A leucine on one of the target's strands, with two serines just before it and a lysine-bearing loop nearby, marked the site in this run. The target was an elongation factor G-binding protein C-terminal treble-clef zinc-finger domain-containing protein from Pseudonocardiaceae, and the binder was a 64-residue minibinder. All structures and outcomes here were computed, and none was tested experimentally.

Target sequence: MAVRRIIPAVQPLDENRIRKSFVNCSKGEAQRLALPAGLAGLDWSEVDFLGWRDPRAAQNAYLVAPYGDEVVGVALRAAAKHRSSVKSSLCAFCGTIHAATDVSLFAARRIGAAGKQGNTVGTYACADLACGLYLRGKRRPAVHNPVDRAPLAERVERMLANVARFLDEVTTNNVG

Starting binder: ELRTFKIFEKNGYYLLFDINENEVEIFESKEKAEKELKEVLEEEGLEIVFESGGPNSFFKARKK

Predicted starting complex, target first:
């Protein structure tokens, strides 16, 4: 029997909670950022973390995820790197194999003095940041993926651990 | 400078993963993945300078 309480809690998040979660941008930036489409209609029992691109400026992206006992948001910038349409690529969060054009390199400014000096942390992830949808089979990648027979709860836990490792790098101030 | 490749098993298949480029290719066997790595190294003029063994093999290579 699978228990649907897979993580300490992605509780429903309203706009205020989302905007206050951001740690690597100014309060003004957090107040002005575009919220994900369809926020009011989300089925929170199926949300592992929020990831979205700004619909008016696709190079801007956002990630709001469980981190310890909290929810932490980071602003991301998608690299304008050309990606081969012939090659396949791997999302560092969910492990989905995509056509390389469906994976983006995202960079987050580090918090604190390192971030003020322009230091960033990069990761490759699903270009639409819809990692949970691919993992749950609700969105299909263009490239065939081997079947993962592990229980869903275990796969979600693994994905969230990968996200947390990325957040560790953004929030931990070791330079070099 | 150094190119890093990984060959690992995922769900009954073997993946050749070019970590620097974040590019992956899927193979039916470890032998096929290793053959493809050899071809990539030859095509790009690379030589292996470090190799770890085991089920999750890492290879570091540099220009000859």
């Amino acid at each position: 029997m699978a228990v649907r309480r897979i993580i300490p809690a992605v509780q429903p998040l309203d706009e205020n909670r989302i905007r206050k979660s951001f740690v690597n941008c100014s309060k003004g930036e957090a107040q002005r950022l575009a919220l994900p489409a369809g926020l009011a209609g989300l089925d929170w029992s199926e949300v592992d973390f929020l990831g979205w691109r700004d619909p008016r400026a696709a190079q801007n992206a956002y990630l709001v995820a469980p981190y310890g006992d909290e929810v932490v948001g980071v602003a991301l910038r998608a690299a304008a790197k050309h990606r081969s349409s012939v090659k396949s690529s791997l999302c560092a969060f969910c492990g989905t194999i995509h056509a390389a054009t469906d994976v983006s390199l995202f960079a987050a400014r580090r918090i604190g003095a390192a971030g003020k000096q322009g230091n960033t942390v990069g990761t490759y992830a699903c270009a639409d940041l819809a990692c949970g949808l691919y993992l749950r089979g609700k969105r299909r990648p263009a490239v065939h993926n081997p079947v993962d027979r592990a229980p869903l709860a275990e796969r979600v836990e693994r994905m969230l651990a990968n996200v947390a490792r990325f957040l560790d790098e953004v929030t931990t101030n070791n330079v070099g | 400078e150094l190119r890093t490749f990984k060959i690992f098993e995922k769900n009954g298949y073997y993946l050749l993963f070019d970590i620097n480029e974040n590019e992956v290719e899927i193979f039916e066997s470890k032998e096929k993945a290793e053959k493809e790595l050899k071809e990539v190294l030859e095509e790009e003029g690379l030589e292996i300078v470090f190799e770890s063994g085991g089920p999750n093999s890492f290879f570091k290579a540099r220009k000859k």

The binder's third strand initially paired with the target through backbone hydrogen bonds between Val24 and target Ser88, with binder Asn22 and Glu21 adding polar contacts. Binder Phe17 lay against the leucine, target Leu90, while binder Asn11 and Tyr13 met the target loop around Pro146. Mutations always refer to the binder, and residues numbered above 64 belong to the target.

## Trial 1: Y13A/E21K/E23P

Y13A/E21K/E23P underperformed the starting design in silico by a wide margin, yielding no reliable complex. Tyr13 on strand 2 had covered target Pro146, loop residue Glu21 had formed a salt bridge with Lys81, and Glu23 on strand 3 had rested against Lys87. Charge reversal beside Lys81 and a proline in the pairing strand were both plausible causes.

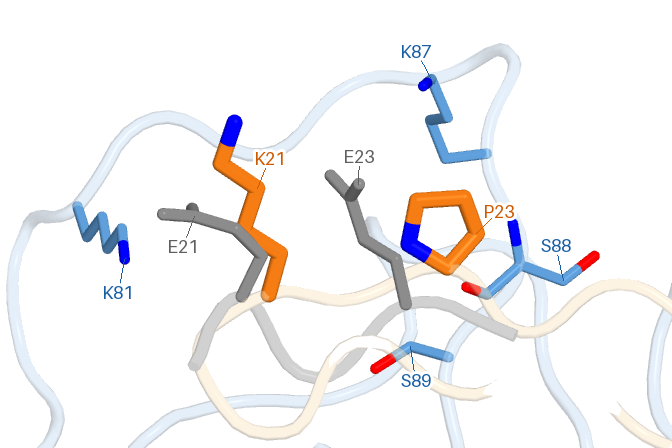
E23P and E21K overlaid on the earlier pose near target Lys81 and Lys87, with old side chains gray, new ones orange and target residues blue. Only one of the repeated predictions is pictured each time, with dashes for its possible hydrogen bonds; the text counts only contacts that most of the models share.

## Trial 2: K10H/I26V

K10H/I26V underperformed the start. On strand 1, His10 only grazed target Gly95 and Pro146, as Lys10 had. On strand 3, the shorter Val26 hardly reached target Ile97, which Ile26 had sat against, and binder Phe17 lost Leu90. Thinner hydrophobic contact may have been the cost.

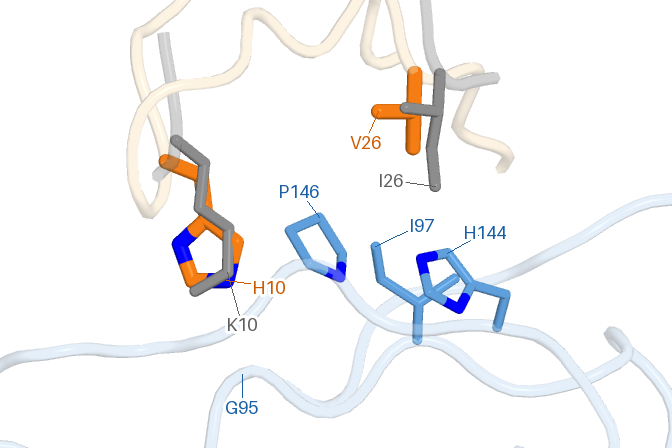
I26V and K10H with target Gly95, Ile97 and Pro146.

## Trial 3: Y13F/E23L/V24A

Y13F/E23L/V24A fell far below the start, and its placement on the target was uncertain. Val24 had nestled against target Ser88, Ser89 and Ile97. Alanine offers less surface and favors strands less, while Leu23 removed the negative charge beside Lys87. Phe13 lacked only the tyrosine hydroxyl, though its effect could not be separated.

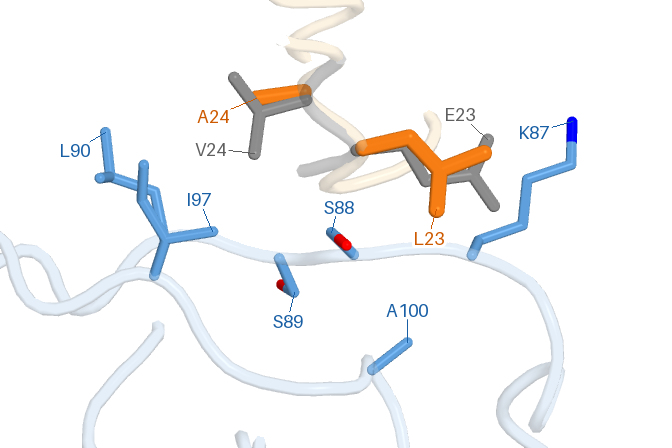
V24A and E23L overlaid on the earlier pose near target Lys87, Ser88 and Ile97.

## Trial 4: Y13F/E21S/E23K

With Y13F/E21S/E23K, the design again underperformed heavily and had no dependable binding mode. Serine could not replace the salt bridge to target Lys81, and Lys23 would put a positive charge beside Lys87. Losing both acids probably suited this basic loop poorly.

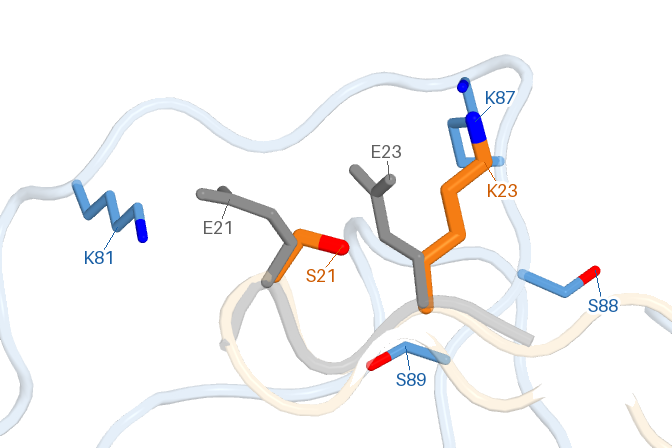
E23K and E21S overlaid on the earlier pose near target Lys81 and Lys87.

## Trial 5: Y13K/F17M/K35E

Y13K/F17M/K35E outperformed the start in silico and became the running best. Lys13 kept the contact with target Pro146, presumably through its aliphatic stem. Met17 on strand 2 only brushed Leu90, and helix position 35 made no lasting target contact before or after. These contacts did not explain the gain. In the new model, binder Lys10 also lay against target Leu90 and Ile97 and hydrogen-bonded to the Gly95 backbone.

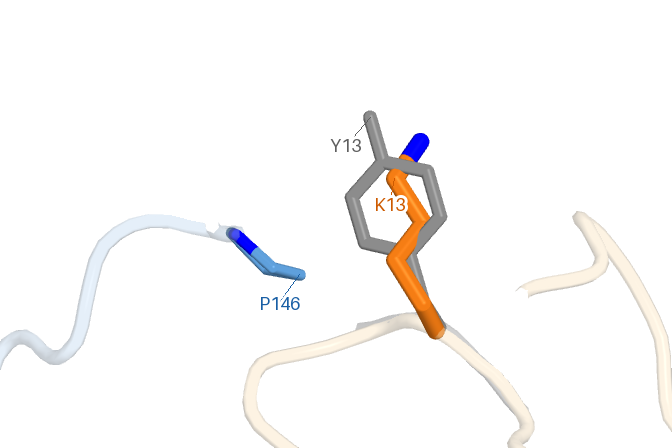
Y13K beside target Pro146.

## Trial 6: E21D/E23Q

E21D/E23Q underperformed the running best. Asp21 retained the backbone hydrogen bond to target Arg83 but lost the Lys81 salt bridge, probably because aspartate is one carbon shorter. Neutral Gln23 still leaned on Lys87, while binder Asn22 lost a hydrogen bond to Ser89. Even conservative swaps appeared to disturb this polar network.

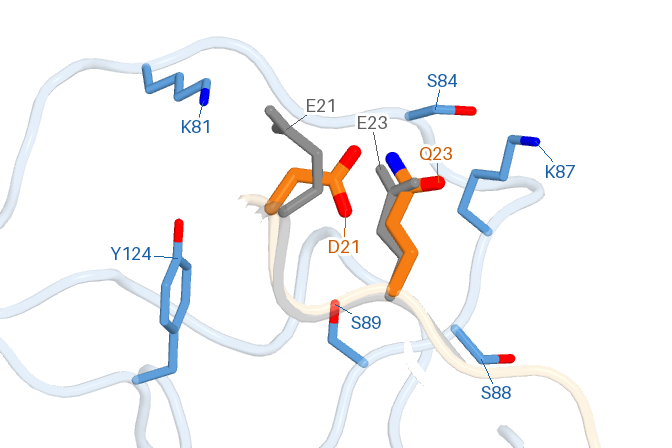
E23Q and E21D with target Lys81, Lys87 and Ser89.

## Trial 7: E21G/N22P

E21G/N22P did much worse than the running best. Asn22, at the start of strand 3, had hydrogen-bonded to target Arg83, Ser89 and Leu90 and touched Tyr124. Pro22 kept Tyr124 and made a backbone bond with Leu90, but lost the other bonds. Gly21 had no stable contact, and binder Lys10 let go of Gly95. New interactions, from binder Glu23 to target Ser85 and binder Glu25 to Lys87, apparently could not compensate.

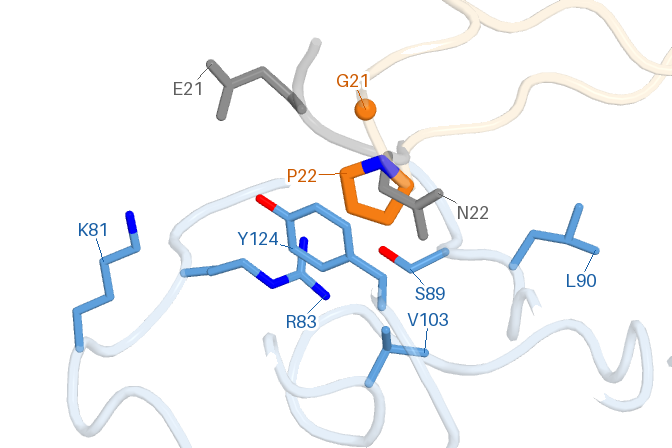
N22P and E21G with target Lys81, Ser89, Leu90 and Tyr124.

## Trial 8: F8G/N11Q

F8G/N11Q underperformed by a large margin. In the binder loop, Gln11 preserved the contacts with target Pro146, Val147 and Asp148 and added a hydrogen bond to Asp148. Gly8 gave up only the faint touch of Phe8 on Leu90. The contacts hardly accounted for such a drop, but glycine in strand 1 may have destabilized the binder's sheet.

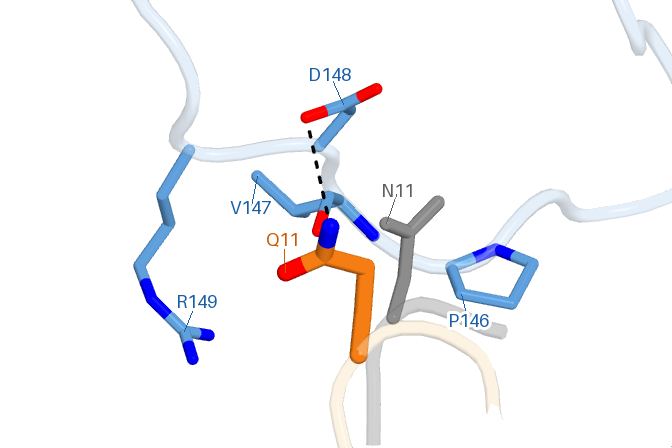
N11Q with target Pro146, Val147 and Asp148.

## Trial 9: E23D/V24T

E23D/V24T came out far behind the running best, with no trustworthy pose. Asp23 shortened the side chain that had met target Lys87, and Thr24 put a hydroxyl in place of a methyl at the residue pairing with Ser88. Charge and branching were preserved, suggesting that reach or nonpolar character mattered too.

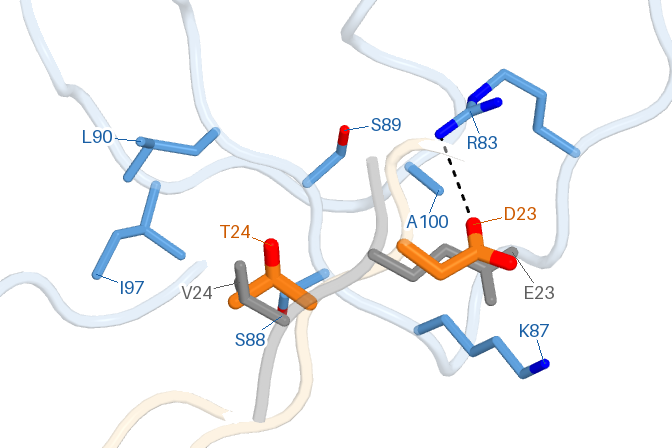
V24T and E23D with target Lys87, Ser88 and Ser89.

## Trial 10: K10H/E23N/V24H

K10H/E23N/V24H also underperformed severely, and the complex could not be modelled with confidence. The mutations replaced the lysine at target Gly95, the acid beside Lys87 and the valine against Ser88 and Ser89. A bulky, polar histidine may have fitted badly where the strands paired, but no single cause was isolated.

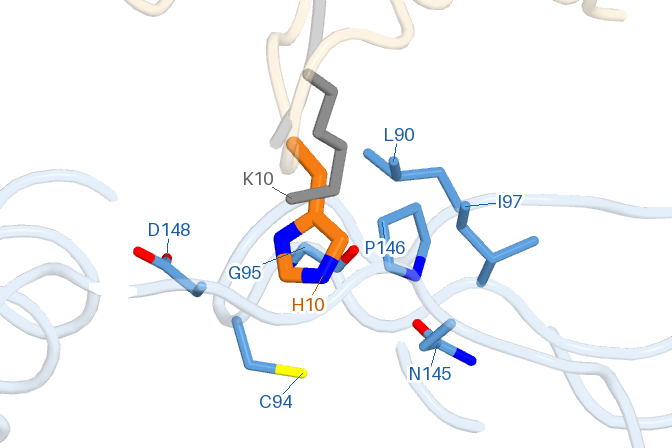
K10H with target Leu90, Gly95 and Ile97.

## Trial 11: K10E/N22R

A steep drop followed K10E/N22R, which left the binder without a credible placement. Glutamate could not donate a side-chain hydrogen bond to the target Gly95 backbone. Arginine was probably too long to reproduce the bonds of Asn22 with Ser89 and Leu90, and it brought positive charge toward Lys81 and Arg83.

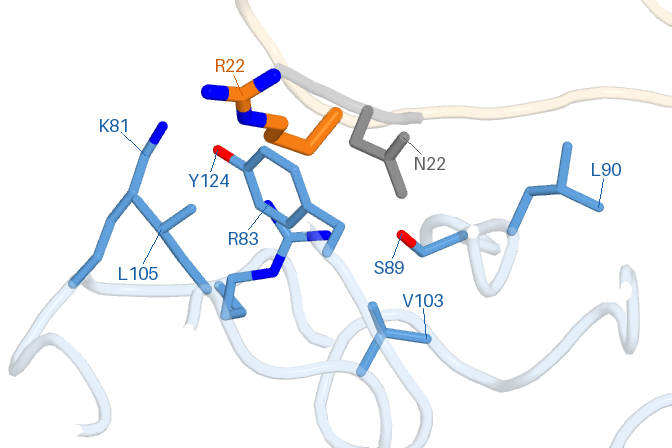
N22R overlaid on the earlier pose near target Arg83, Ser89 and Tyr124.

## Trial 12: E21P/N22A/I26F

E21P/N22A/I26F underperformed badly, with no convincing complex. Proline removed the acid that had paired with target Lys81, and alanine removed the amide that had bonded to Ser89 and Leu90. Phe26 also put a larger ring where isoleucine had met Ile97. Any of these could have contributed.

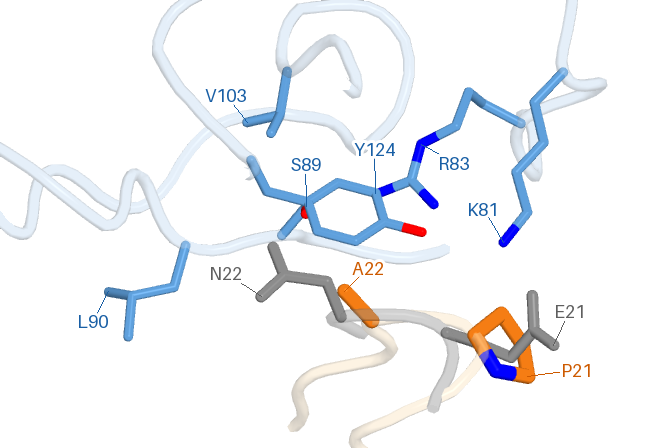
N22A and E21P overlaid on the earlier pose near target Lys81, Ser89 and Leu90.

## Trial 13: K10H/N22Y

K10H/N22Y fell well short of the running best, and the binder shifted on the target. Tyr22 lay against target Ala79, with none of the asparagine's hydrogen bonds, while His10 lost Gly95 and merely skimmed Leu90. The aromatic ring likely did not fit the small polar niche of Asn22.

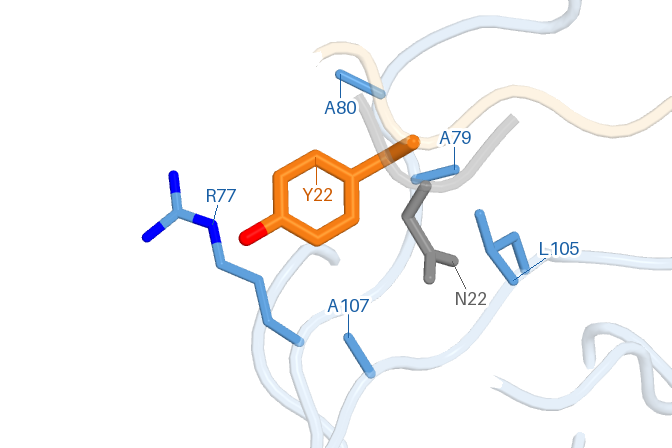
N22Y near target Arg77, Ala79 and Leu105, with the old binder laid onto the new pose.

## Trial 14: E9P/K10H

E9P/K10H outperformed the running best and replaced it. Position 9 on strand 1 stayed clear of the target. His10 sat against target Gly95 and kept the hydrogen bond to its backbone, but left Leu90 and Ile97. Binder Leu15 now met both, and Phe8 settled onto Leu90, although Asn22 lost its backbone bond to Arg83.

Fuller hydrophobic coverage may explain the gain. Since K10H had also appeared in three losing variants, its value probably depended on the accompanying mutations.

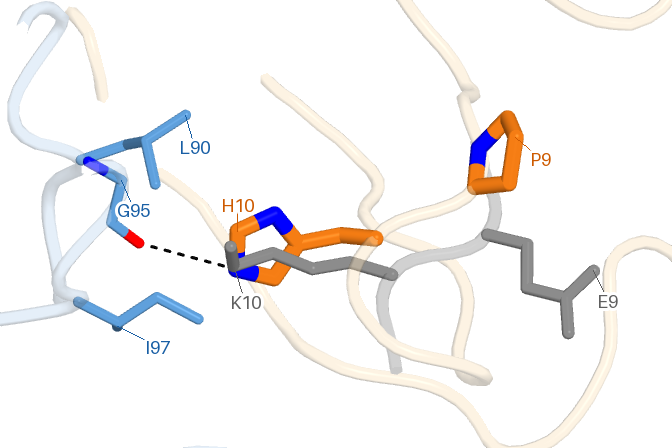
K10H and E9P with target Leu90, Gly95 and Ile97.

## Trial 15: V24I/I26H

V24I/I26H underperformed the new running best by a long way and gave no reliable pose. Ile24 added bulk at the pairing with target Ser88, and His26 put a polar ring where isoleucine had touched Ile97 and Pro146. Either crowding or a loss of nonpolar contact could have been responsible.

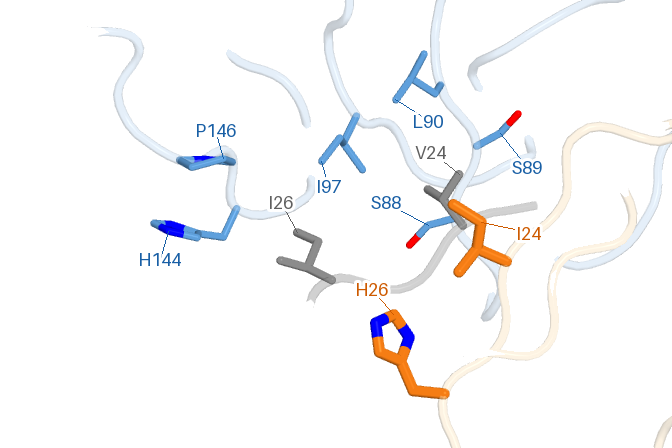
V24I and I26H with target Ser88, Ile97 and Pro146.

## Trial 16: L2Y/T4Y

L2Y/T4Y outperformed the running best in silico and was carried forward. Neither position 2, in the N-terminal loop, nor position 4, on strand 1, had a persistent target contact before or after. Tyrosine suits strands and may have helped the binder's fold, but the interface offered no explanation.

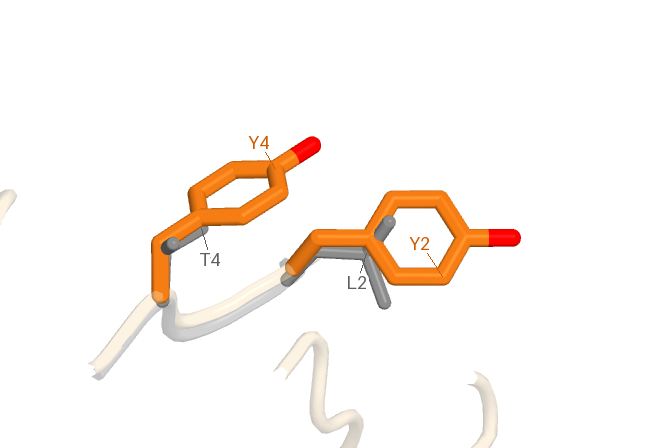
L2Y and T4Y, with no target residue close enough to be drawn.

## Trial 17: F8M/L15A/E21F

F8M/L15A/E21F landed far below the running best, its binding mode unresolved. Phe8 and strand 2 residue Leu15 had both covered target Leu90, with Leu15 also reaching Ile97. Flexible methionine and small alanine probably thinned that cover, while Phe21 could not form the Lys81 salt bridge.

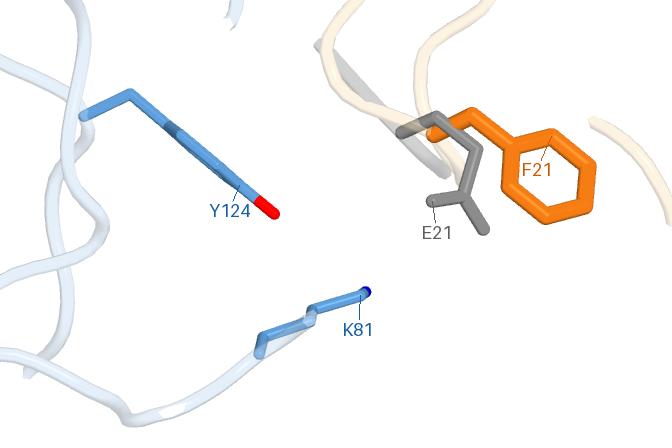
E21F overlaid on the earlier pose near target Lys81 and Tyr124.

## Trial 18: M17I/E23Q

M17I/E23Q underperformed sharply. Met17 had by now come to rest on target Leu90, but the branched Ile17 made no lasting contact, and binder Phe8 lost Leu90 too. Gln23 stayed against Lys87, yet binder Asn22 lost a hydrogen bond to Ser89, as in trial 6. That repetition hinted that Glu23 helped position its neighbor.

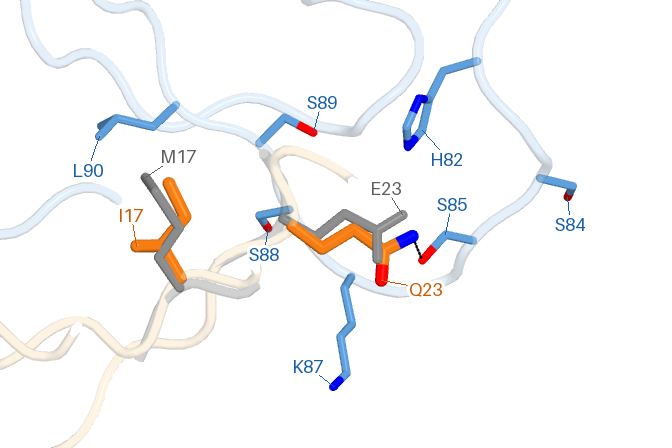
E23Q and M17I with target Lys87, Ser89 and Leu90.

## The resulting design

The overall best came from trial 16 and carried L2Y/T4Y/E9P/K10H/Y13K/F17M/K35E. It far outperformed the start in silico, with a confidently predicted interface.

Final binder: EYRYFKIFPHNGKYLLMDINENEVEIFESKEKAEEELKEVLEEEGLEIVFESGGPNSFFKARKK

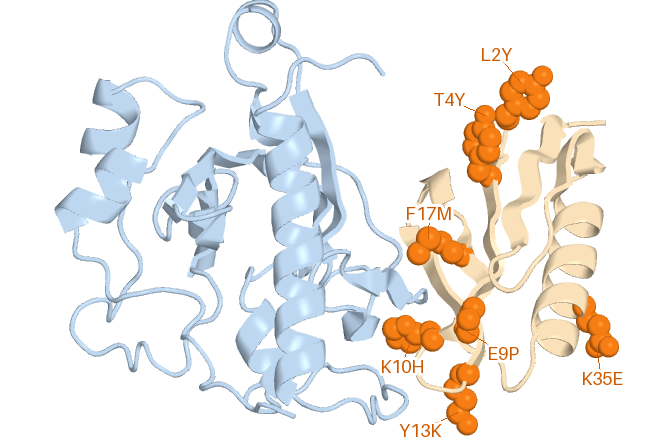
The whole final complex, with the target pale blue, the binder pale orange and side chains that differ from the start as orange spheres.

## What this target wants

The predictions favored keeping binder residues 21 to 24 intact. That meant a long acid at 21 for target Lys81, a compact amide at 22 for Ser89, Leu90 and Tyr124, glutamate at 23 beside Lys87, and a small, branched nonpolar residue at 24 pairing with Ser88. Every variant that altered this stretch underperformed, although none changed just one residue.

They also favored hydrophobic cover for target Leu90 and Ile97, supplied by binder Phe8, Leu15, Met17 and Ile26. Alongside that patch, a hydrogen-bond donor at 10, histidine or lysine, suited the Gly95 backbone. Binder Asn11 engaged the loop from Pro146 to Asp148, and position 13 could meet Pro146 without an aromatic ring.

The predictions disfavored variants that shortened, neutralized or reversed the two acids, put bulky residues at 22 or 24, placed proline at 21 to 23, or trimmed the hydrophobic side chains. All the gains left strand 3 untouched and included mutations away from the interface, so the rest of the binder appeared to offer more room for change.